Student: The target is a bacterial N-acetylneuraminic acid synthase N-terminal domain-containing protein.

Target sequence: MNAPYFVAEVSSNHNQNIKRCLSFIDTAADIGCSAIKFQLFRIEELFAPEILQKSPEHRKRKQWELPVSFLPEISACCCEKNIKFACTPFYLKAVDELFPYVDFYKIASYELL

Starting binder: MQRLKITYKDGMEIYIELYDDGMIIVIRKSDDPEDLREAIRRAKRFLERNKWYPGTTIKLNDPNDDDYYVEEV

Predicted structure:
């Protein structure tokens, strides 16, 4: 029998704040989630330069990007709290950037930001 | 995979992705980690009430409930 396991998703609500990322990890571990999931995207990889030039709305999404520099600390915290670190790569290079840190990848199936 | 949006009477919205291998992704857009805790509790209760197990789908014959409204997304 496959046992269900819960993954808590942190969308853009980390607000590029490492302490908030760590708080979500602590909470997910405390409530017994098997994994916590982040998303790694870059607006320059998702949108054509013409759209970014003409649309402040699309440019604003940069504030919701997960900084790559957070990955070592997120990984270390997940390990310390005994919760798996999952992430969805939204661009090709993200797979390589995540490789040293994630426990598993989750492929994007619905694009809620 | 089955994706559901659940809207509760107090206004809370959560998304749940149900995978055939038993993975359940709970999505709650909130700055407060205590909202995440509540979202997980509600997701667990929803799945227990609907008797979900890996490899099945939740039937939405009557998507309205006294506690929530559910829709497939």
């Amino acid at each position: 029998m496959n046992a269900p396991y819960f993954v808590a998703e942190v969308s853009s609500n980390h607000n590029q704040n490492i302490k908030r990322c760590l708080s979500f990890i602590d909470t997910a571990a405390d409530i017994g989630c098997s994994a916590i999931k982040f998303q790694l995207f870059r607006i320059e990889e998702l949108f054509a330069p013409e759209i970014l030039q003409k649309s402040p709305e699309h440019r604003k999404r940069k504030q919701w990007e997960l900084p790559v520099s957070f990955l070592p600390e997120i990984s270390a915290c997940c390990c310390e709290k005994n919760i798996k670190f999952a992430c969805t790569p939204f661009y090709l290079k993200a797979v390589d950037e995540l490789f040293p840190y994630v426990d598993f990848y989750k492929i994007a199936s619905y694009e809620l930001l | 995979m089955q994706r559901l949006k659940i809207t509760y009477k107090d206004g809370m919205e959560i998304y749940i992705e149900l995978y055939d291998d038993g993975m359940i992704i709970v999505i709650r857009k909130s700055d407060d980690p205590e909202d995440l805790r509540e979202a997980i509790r509600r997701a667990k209760r929803f799945l227990e009430r609907n008797k979900w197990y890996p490899g099945t789908t939740i039937k939405l014959n009557d998507p309205n409930d006294d506690d929530y409204y559910v829709e497939e997304v």

Every structure and outcome here is predicted, and nothing has been measured. What does K29D/I40V do to the binder?

Tutor: It outperforms the start in silico and becomes the parent sequence. In the binder's helix, the smaller V40 packs against target I31 and C33, as isoleucine did. Loop residue D29 grazes target N13, where lysine had no steady contact. Either mutation could be responsible.

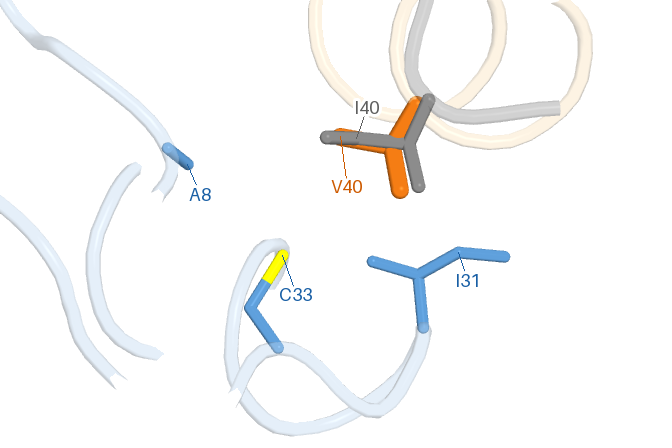
I40V near target A8, I31 and C33, with the old side chain gray, the new one orange and target residues blue. Here and below, any dashes link polar atoms that lie close in one sampled model; a bond that most other predictions lack is treated as absent in the text.

Student: What about L36M?

Tutor: It ties with the parent sequence in silico, so leucine stays. Methionine keeps this helix position's contacts with target A8 and F24 and also reaches A28, to no evident benefit.

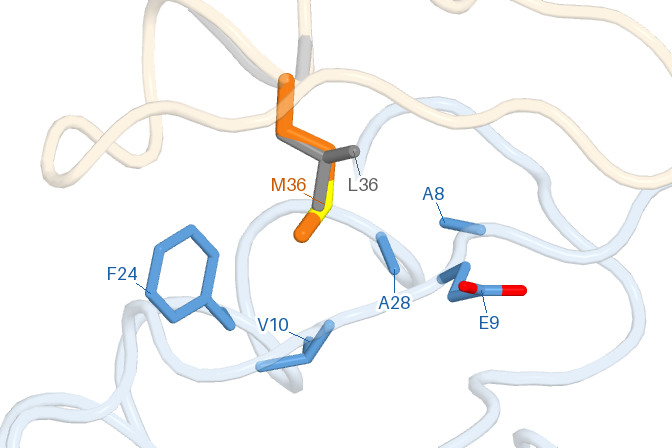
L36M near target A8, F24 and A28.

Student: And S30N/K44F?

Tutor: That mutant underperforms badly in silico. The binder's loop loses position 30's backbone hydrogen bond to target N13 and D31's salt bridge to target R20. On the helix, phenylalanine still packs against target F6 but cannot replace lysine's hydrogen bond to the target's I31 backbone. These polar losses may explain the drop.

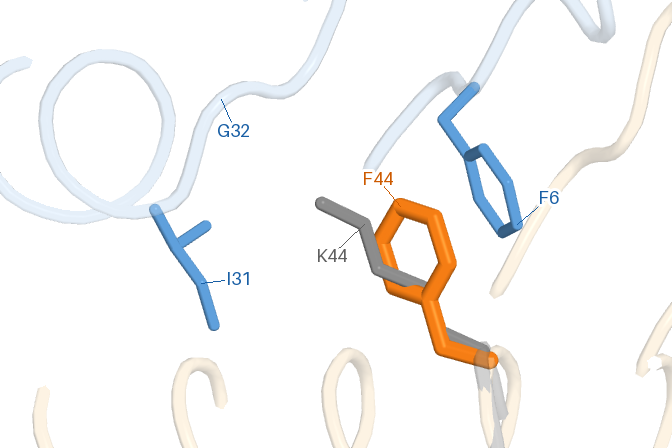
K44F near target F6, I31 and G32.

Student: How does K51R fare?

Tutor: It makes no difference in silico and is not kept. Neither side chain at this loop position touches the target steadily.

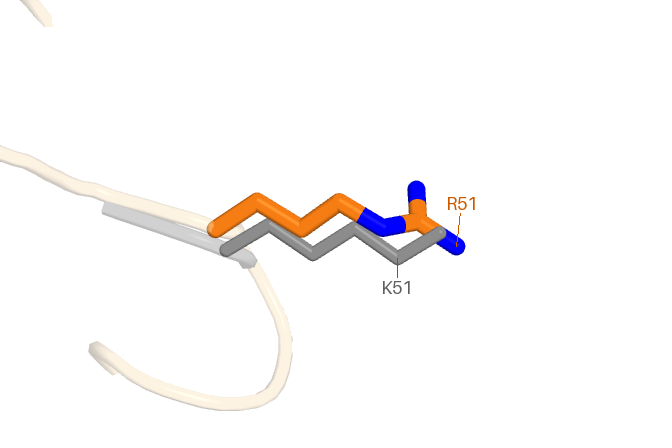
K51R, with no target residue close enough to draw.

Student: What happens with R37E?

Tutor: It underperforms the parent sequence in silico. From the helix, arginine lies against target T27 and I31 and forms a salt bridge with target D30. Glutamate keeps only the I31 contact, and its negative charge probably suits that acidic neighbor poorly.

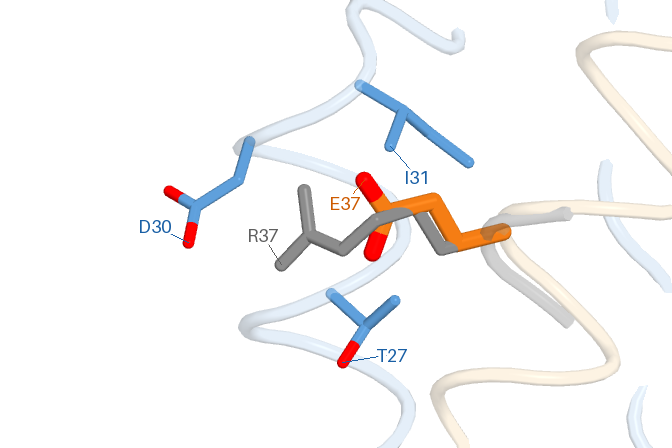
R37E near target T27, D30 and I31.

Student: And E17Q/R37I?

Tutor: This pair also underperforms in silico. Isoleucine preserves the packing on target T27 and I31 but not the salt bridge, suggesting that charge matters here. However, strand residue 17 also loses its light contact with target S109 and Y110, and other contacts go too, so the cause is uncertain.

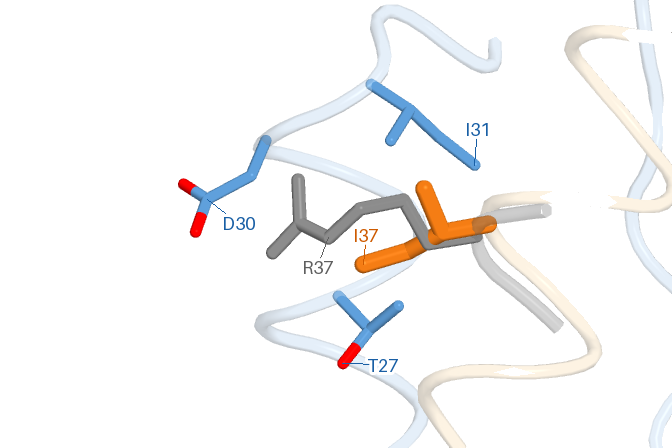
R37I near target T27, D30 and I31.

Student: What does I24V do?

Tutor: It outperforms in silico, giving a new parent sequence. Position 24 lies in the binder's third strand, which pairs with a target strand. Valine keeps the backbone hydrogen bonds to target Y5 and V7 and the packing on F6. It gives up target P4, which binder W52 now touches, so the shorter side chain may let its neighbors settle better.

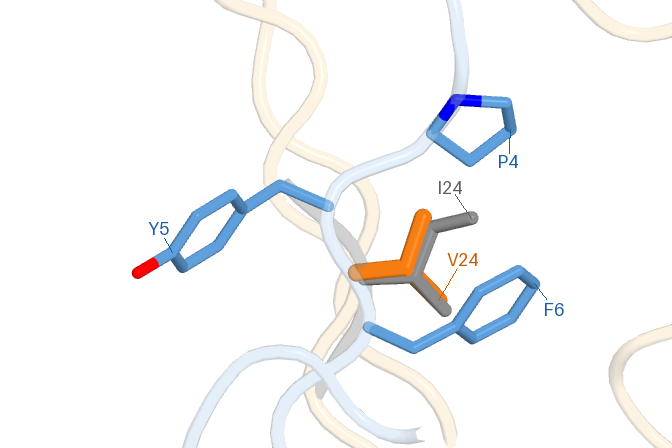
I24V near target P4, Y5 and F6.

Student: What about L36M/V40I/K51R/Y53I?

Tutor: In silico it is about level, and the parent sequence stands. M36 adds contacts with target T27 and A28, and I40 with target A8, while loop positions 51 and 53 stay clear of the target. More contact does not necessarily improve a design.

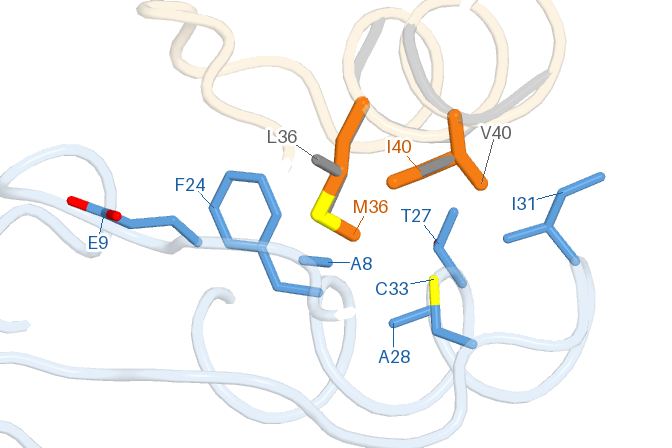
L36M/V40I near target A8, F24, T27, A28, I31 and C33.

Student: And V40A?

Tutor: It underperforms by a wide margin in silico. Alanine still touches target I31 but loses C33, and binder D29 and D31 lose hydrogen bonds to target N13. A methyl group seems too small for a hydrophobic site that accommodates valine or isoleucine.

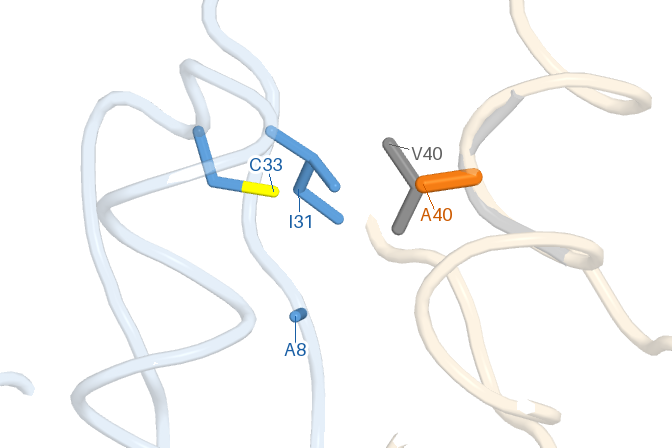
V40A near target A8, I31 and C33.

Student: How about L36F?

Tutor: The mutant underperforms in silico. Phenylalanine retains target A8 and F24 and adds E9, but binder D29 and D31 let go of target N13, and binder P33 leaves target S23. The rigid ring may displace the nearby loop in a way that leucine and methionine avoid.

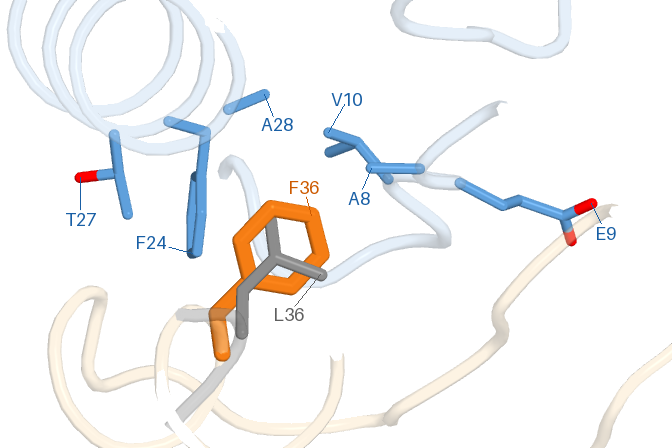
L36F near target A8, E9 and F24.

Student: What comes of V26A?

Tutor: In silico it underperforms severely. This strand position keeps its backbone hydrogen bonds to target V7 and E9, so its own contacts don't explain the result. Binder D29 and D31 again lose target N13. Valine favors strands more than alanine does, and may support the binder's fold.

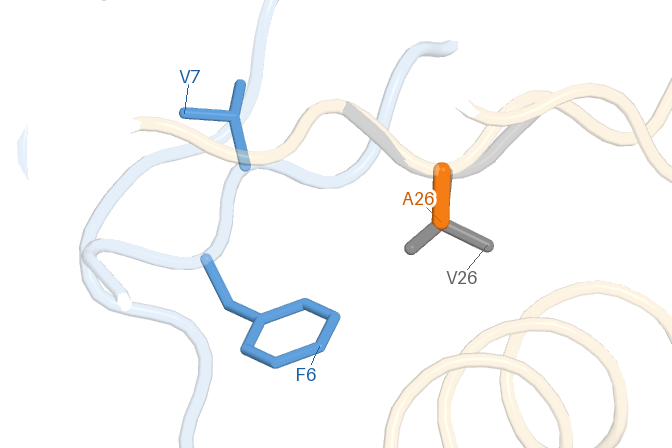
V26A near target F6 and V7.

Student: And D31E/L36M/L47V/N50A?

Tutor: This mutant outperforms in silico and takes over as the parent sequence. The longer E31 keeps the salt bridge to target R20 and trades a hydrogen bond to N13 for packing on N13 and N15. In the helix, M36 adds target T27 and A28, V47 adds target P4 alongside F6, and A50 makes no steady contact. Binder D21 and R28 also gain hydrogen bonds to target Y5 and N13, respectively. No single mutation can be credited, and L36M alone was neutral.

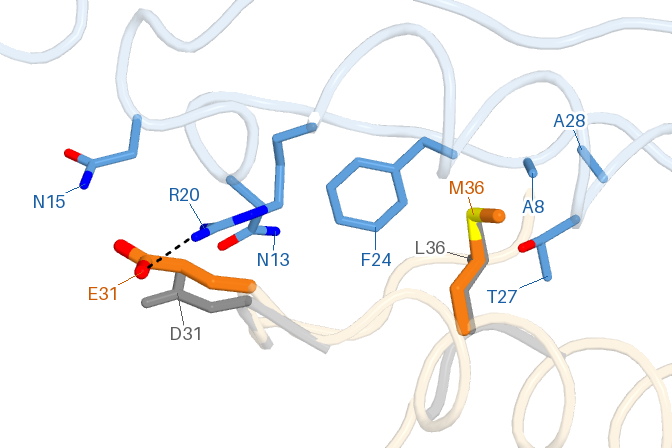
D31E/L36M near target A8, N13, N15, R20, F24, T27 and A28.

Student: What about Y19F/D21P/S30Y/P54T?

Tutor: It underperforms heavily in silico. Without a hydroxyl, strand residue F19 cannot hydrogen-bond to target K106. In the loops, P21 loses the bond to target Y5, T54 leaves target N2, and bulky Y30 gains contacts with target E9 and F24. The backbone pairing with target Y5 also shifts, so a disturbed strand may contribute.

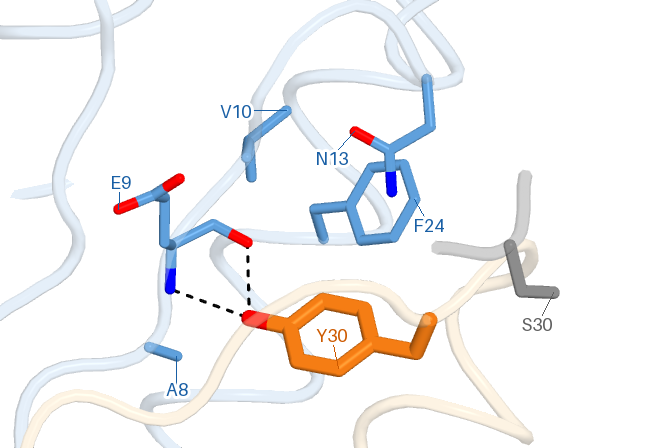
S30Y near target E9, N13 and F24.

Student: And V40A/K44A?

Tutor: That pair underperforms sharply in silico. The alanines only graze the target, losing the packing on its C33 and the hydrogen bond to its I31 backbone. The binder shifts, and its Y19 leaves target K106. V40A alone was already very costly, so K44A's share is unclear.

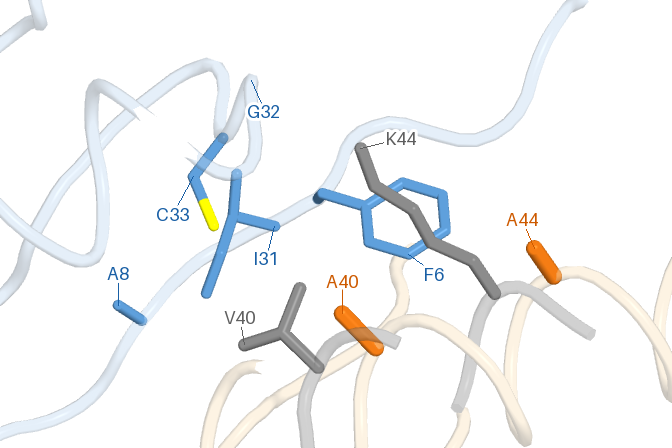
V40A/K44A near target F6, I31 and C33.

Student: How does M23R/V26N do?

Tutor: It greatly underperforms in silico. Methionine spans target Y5, V7 and K106, whereas arginine keeps only Y5, perhaps repelled by the lysine. N26 loses the backbone bond to target E9. Both mutations lie in the pairing strand, and either could unsettle it.

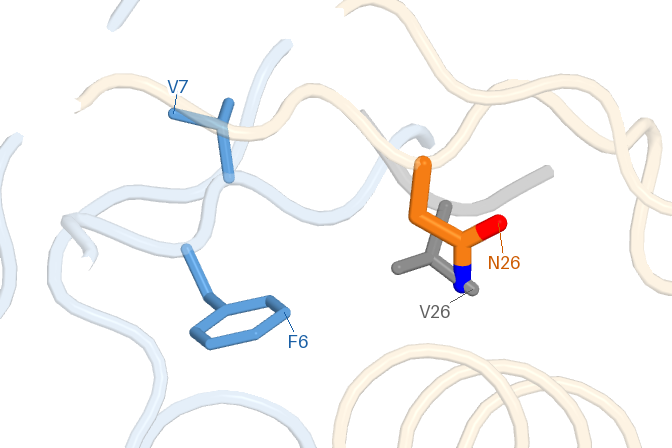
V26N near target F6 and V7.

Student: And M23Q/R37K?

Tutor: It underperforms in silico. Q23 keeps methionine's packing and adds hydrogen bonds to target Y5 and K106, while K37 preserves arginine's contacts, salt bridge included. These contacts don't explain the decline, though binder Y19 loses its bond to target K106 and binder E31 leaves target N13 and N15.

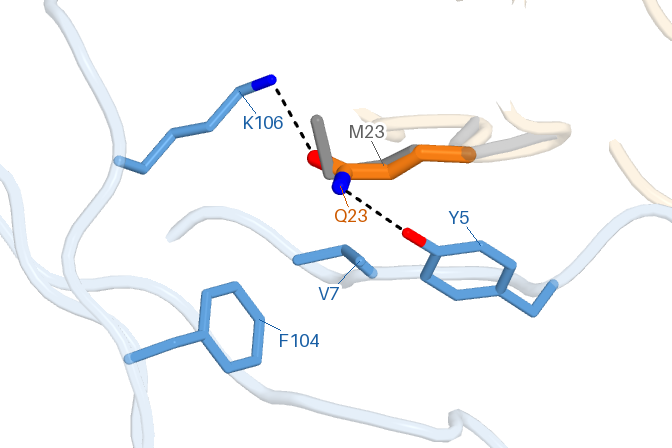
M23Q near target Y5, V7 and K106.

Student: What about Y19L/I25S/S30A/R37Q?

Tutor: In silico this one underperforms by a long way. Strand residues 19 and 25 both lose target K106, with S25 touching target E9 instead. Q37 keeps its packing but forms no salt bridge to target D30. A30 retains the bond to target N13, which needs only its backbone. The losses may add up.

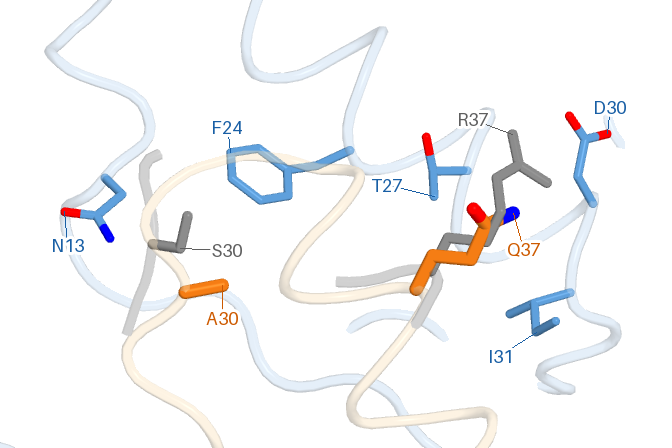
R37Q/S30A near target N13, T27, D30 and I31.

Student: And D21R/I27D/E31L/K44S?

Tutor: The mutant underperforms in silico. R21 loses the hydrogen bond to target Y5, and strand residue D27 puts negative charge beside target E9. L31 has a backbone bond to target R20 in place of the salt bridge, and S44 loses the bond to the target's I31 backbone. Any of these could contribute.

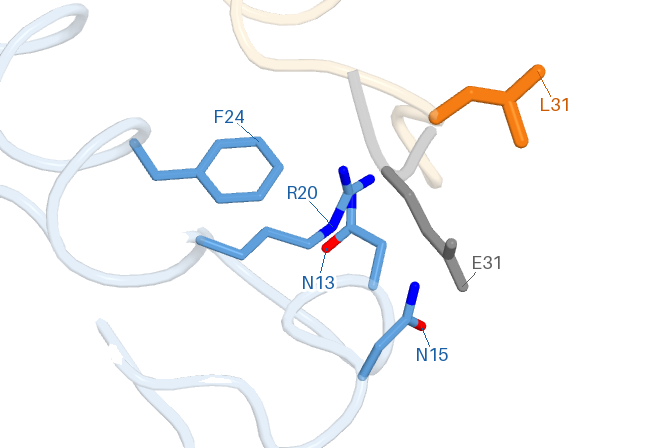
E31L near target N13, N15 and R20.

Student: What does M23S/R37H/V40K/V47S do?

Tutor: It underperforms drastically in silico, and the binder's placement is too uncertain to read contacts from. The parent sequence uses all these positions for packing. Putting serines at 23 and 47 and a charge at 40 plausibly spoils that hydrophobic face.

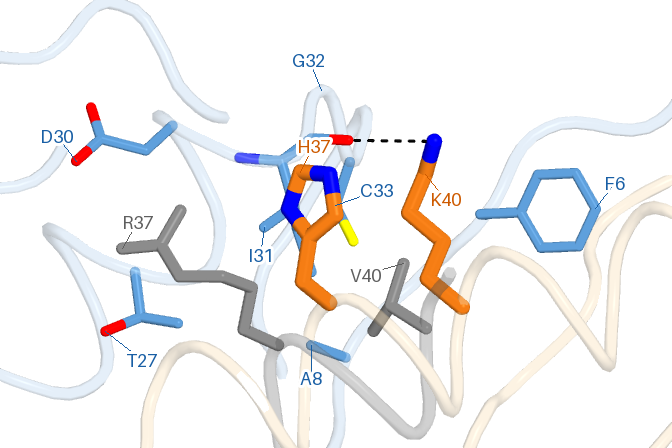
V40K/R37H near target T27, D30, I31 and C33.

Student: Which design is best overall, and what does this target want?

Tutor: The best carries I24V/K29D/D31E/L36M/I40V/L47V/N50A. It far outperforms the start in silico, with a confidently predicted interface.

Final binder: MQRLKITYKDGMEIYIELYDDGMVIVIRDSEDPEDMREAVRRAKRFVERAKWYPGTTIKLNDPNDDDYYVEEV

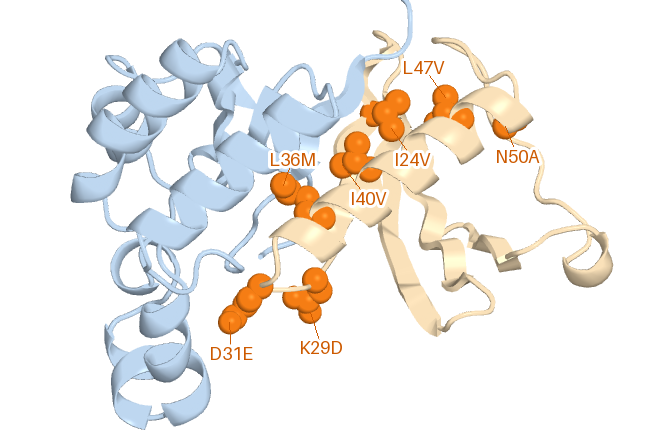
The final complex, with the target pale blue, the binder pale orange and side chains that differ from the start as orange spheres.

Tutor: The predictions favor a binder strand, residues 22 to 26, whose backbone pairs with target Y5, V7 and E9, with valine at 24 and 26. Beside it, binder Y19, M23 and I25 meet target K106, though these were only changed in combination.

On the binder's helix, they favor moderately sized hydrophobic side chains: leucine or methionine at 36 against target A8 and F24, and valine or perhaps isoleucine at 40 against target I31 and C33. Polar partners border this packing, with arginine at 37 for target D30, an acid at 31 for target R20 and, less certainly, lysine at 44 for the target's I31 backbone.

The predictions argue against alanine at 26 or 40, phenylalanine at 36 and glutamate at 37. They also suggest preserving the binder loop's contacts with target N13, which many underperforming mutants disturb.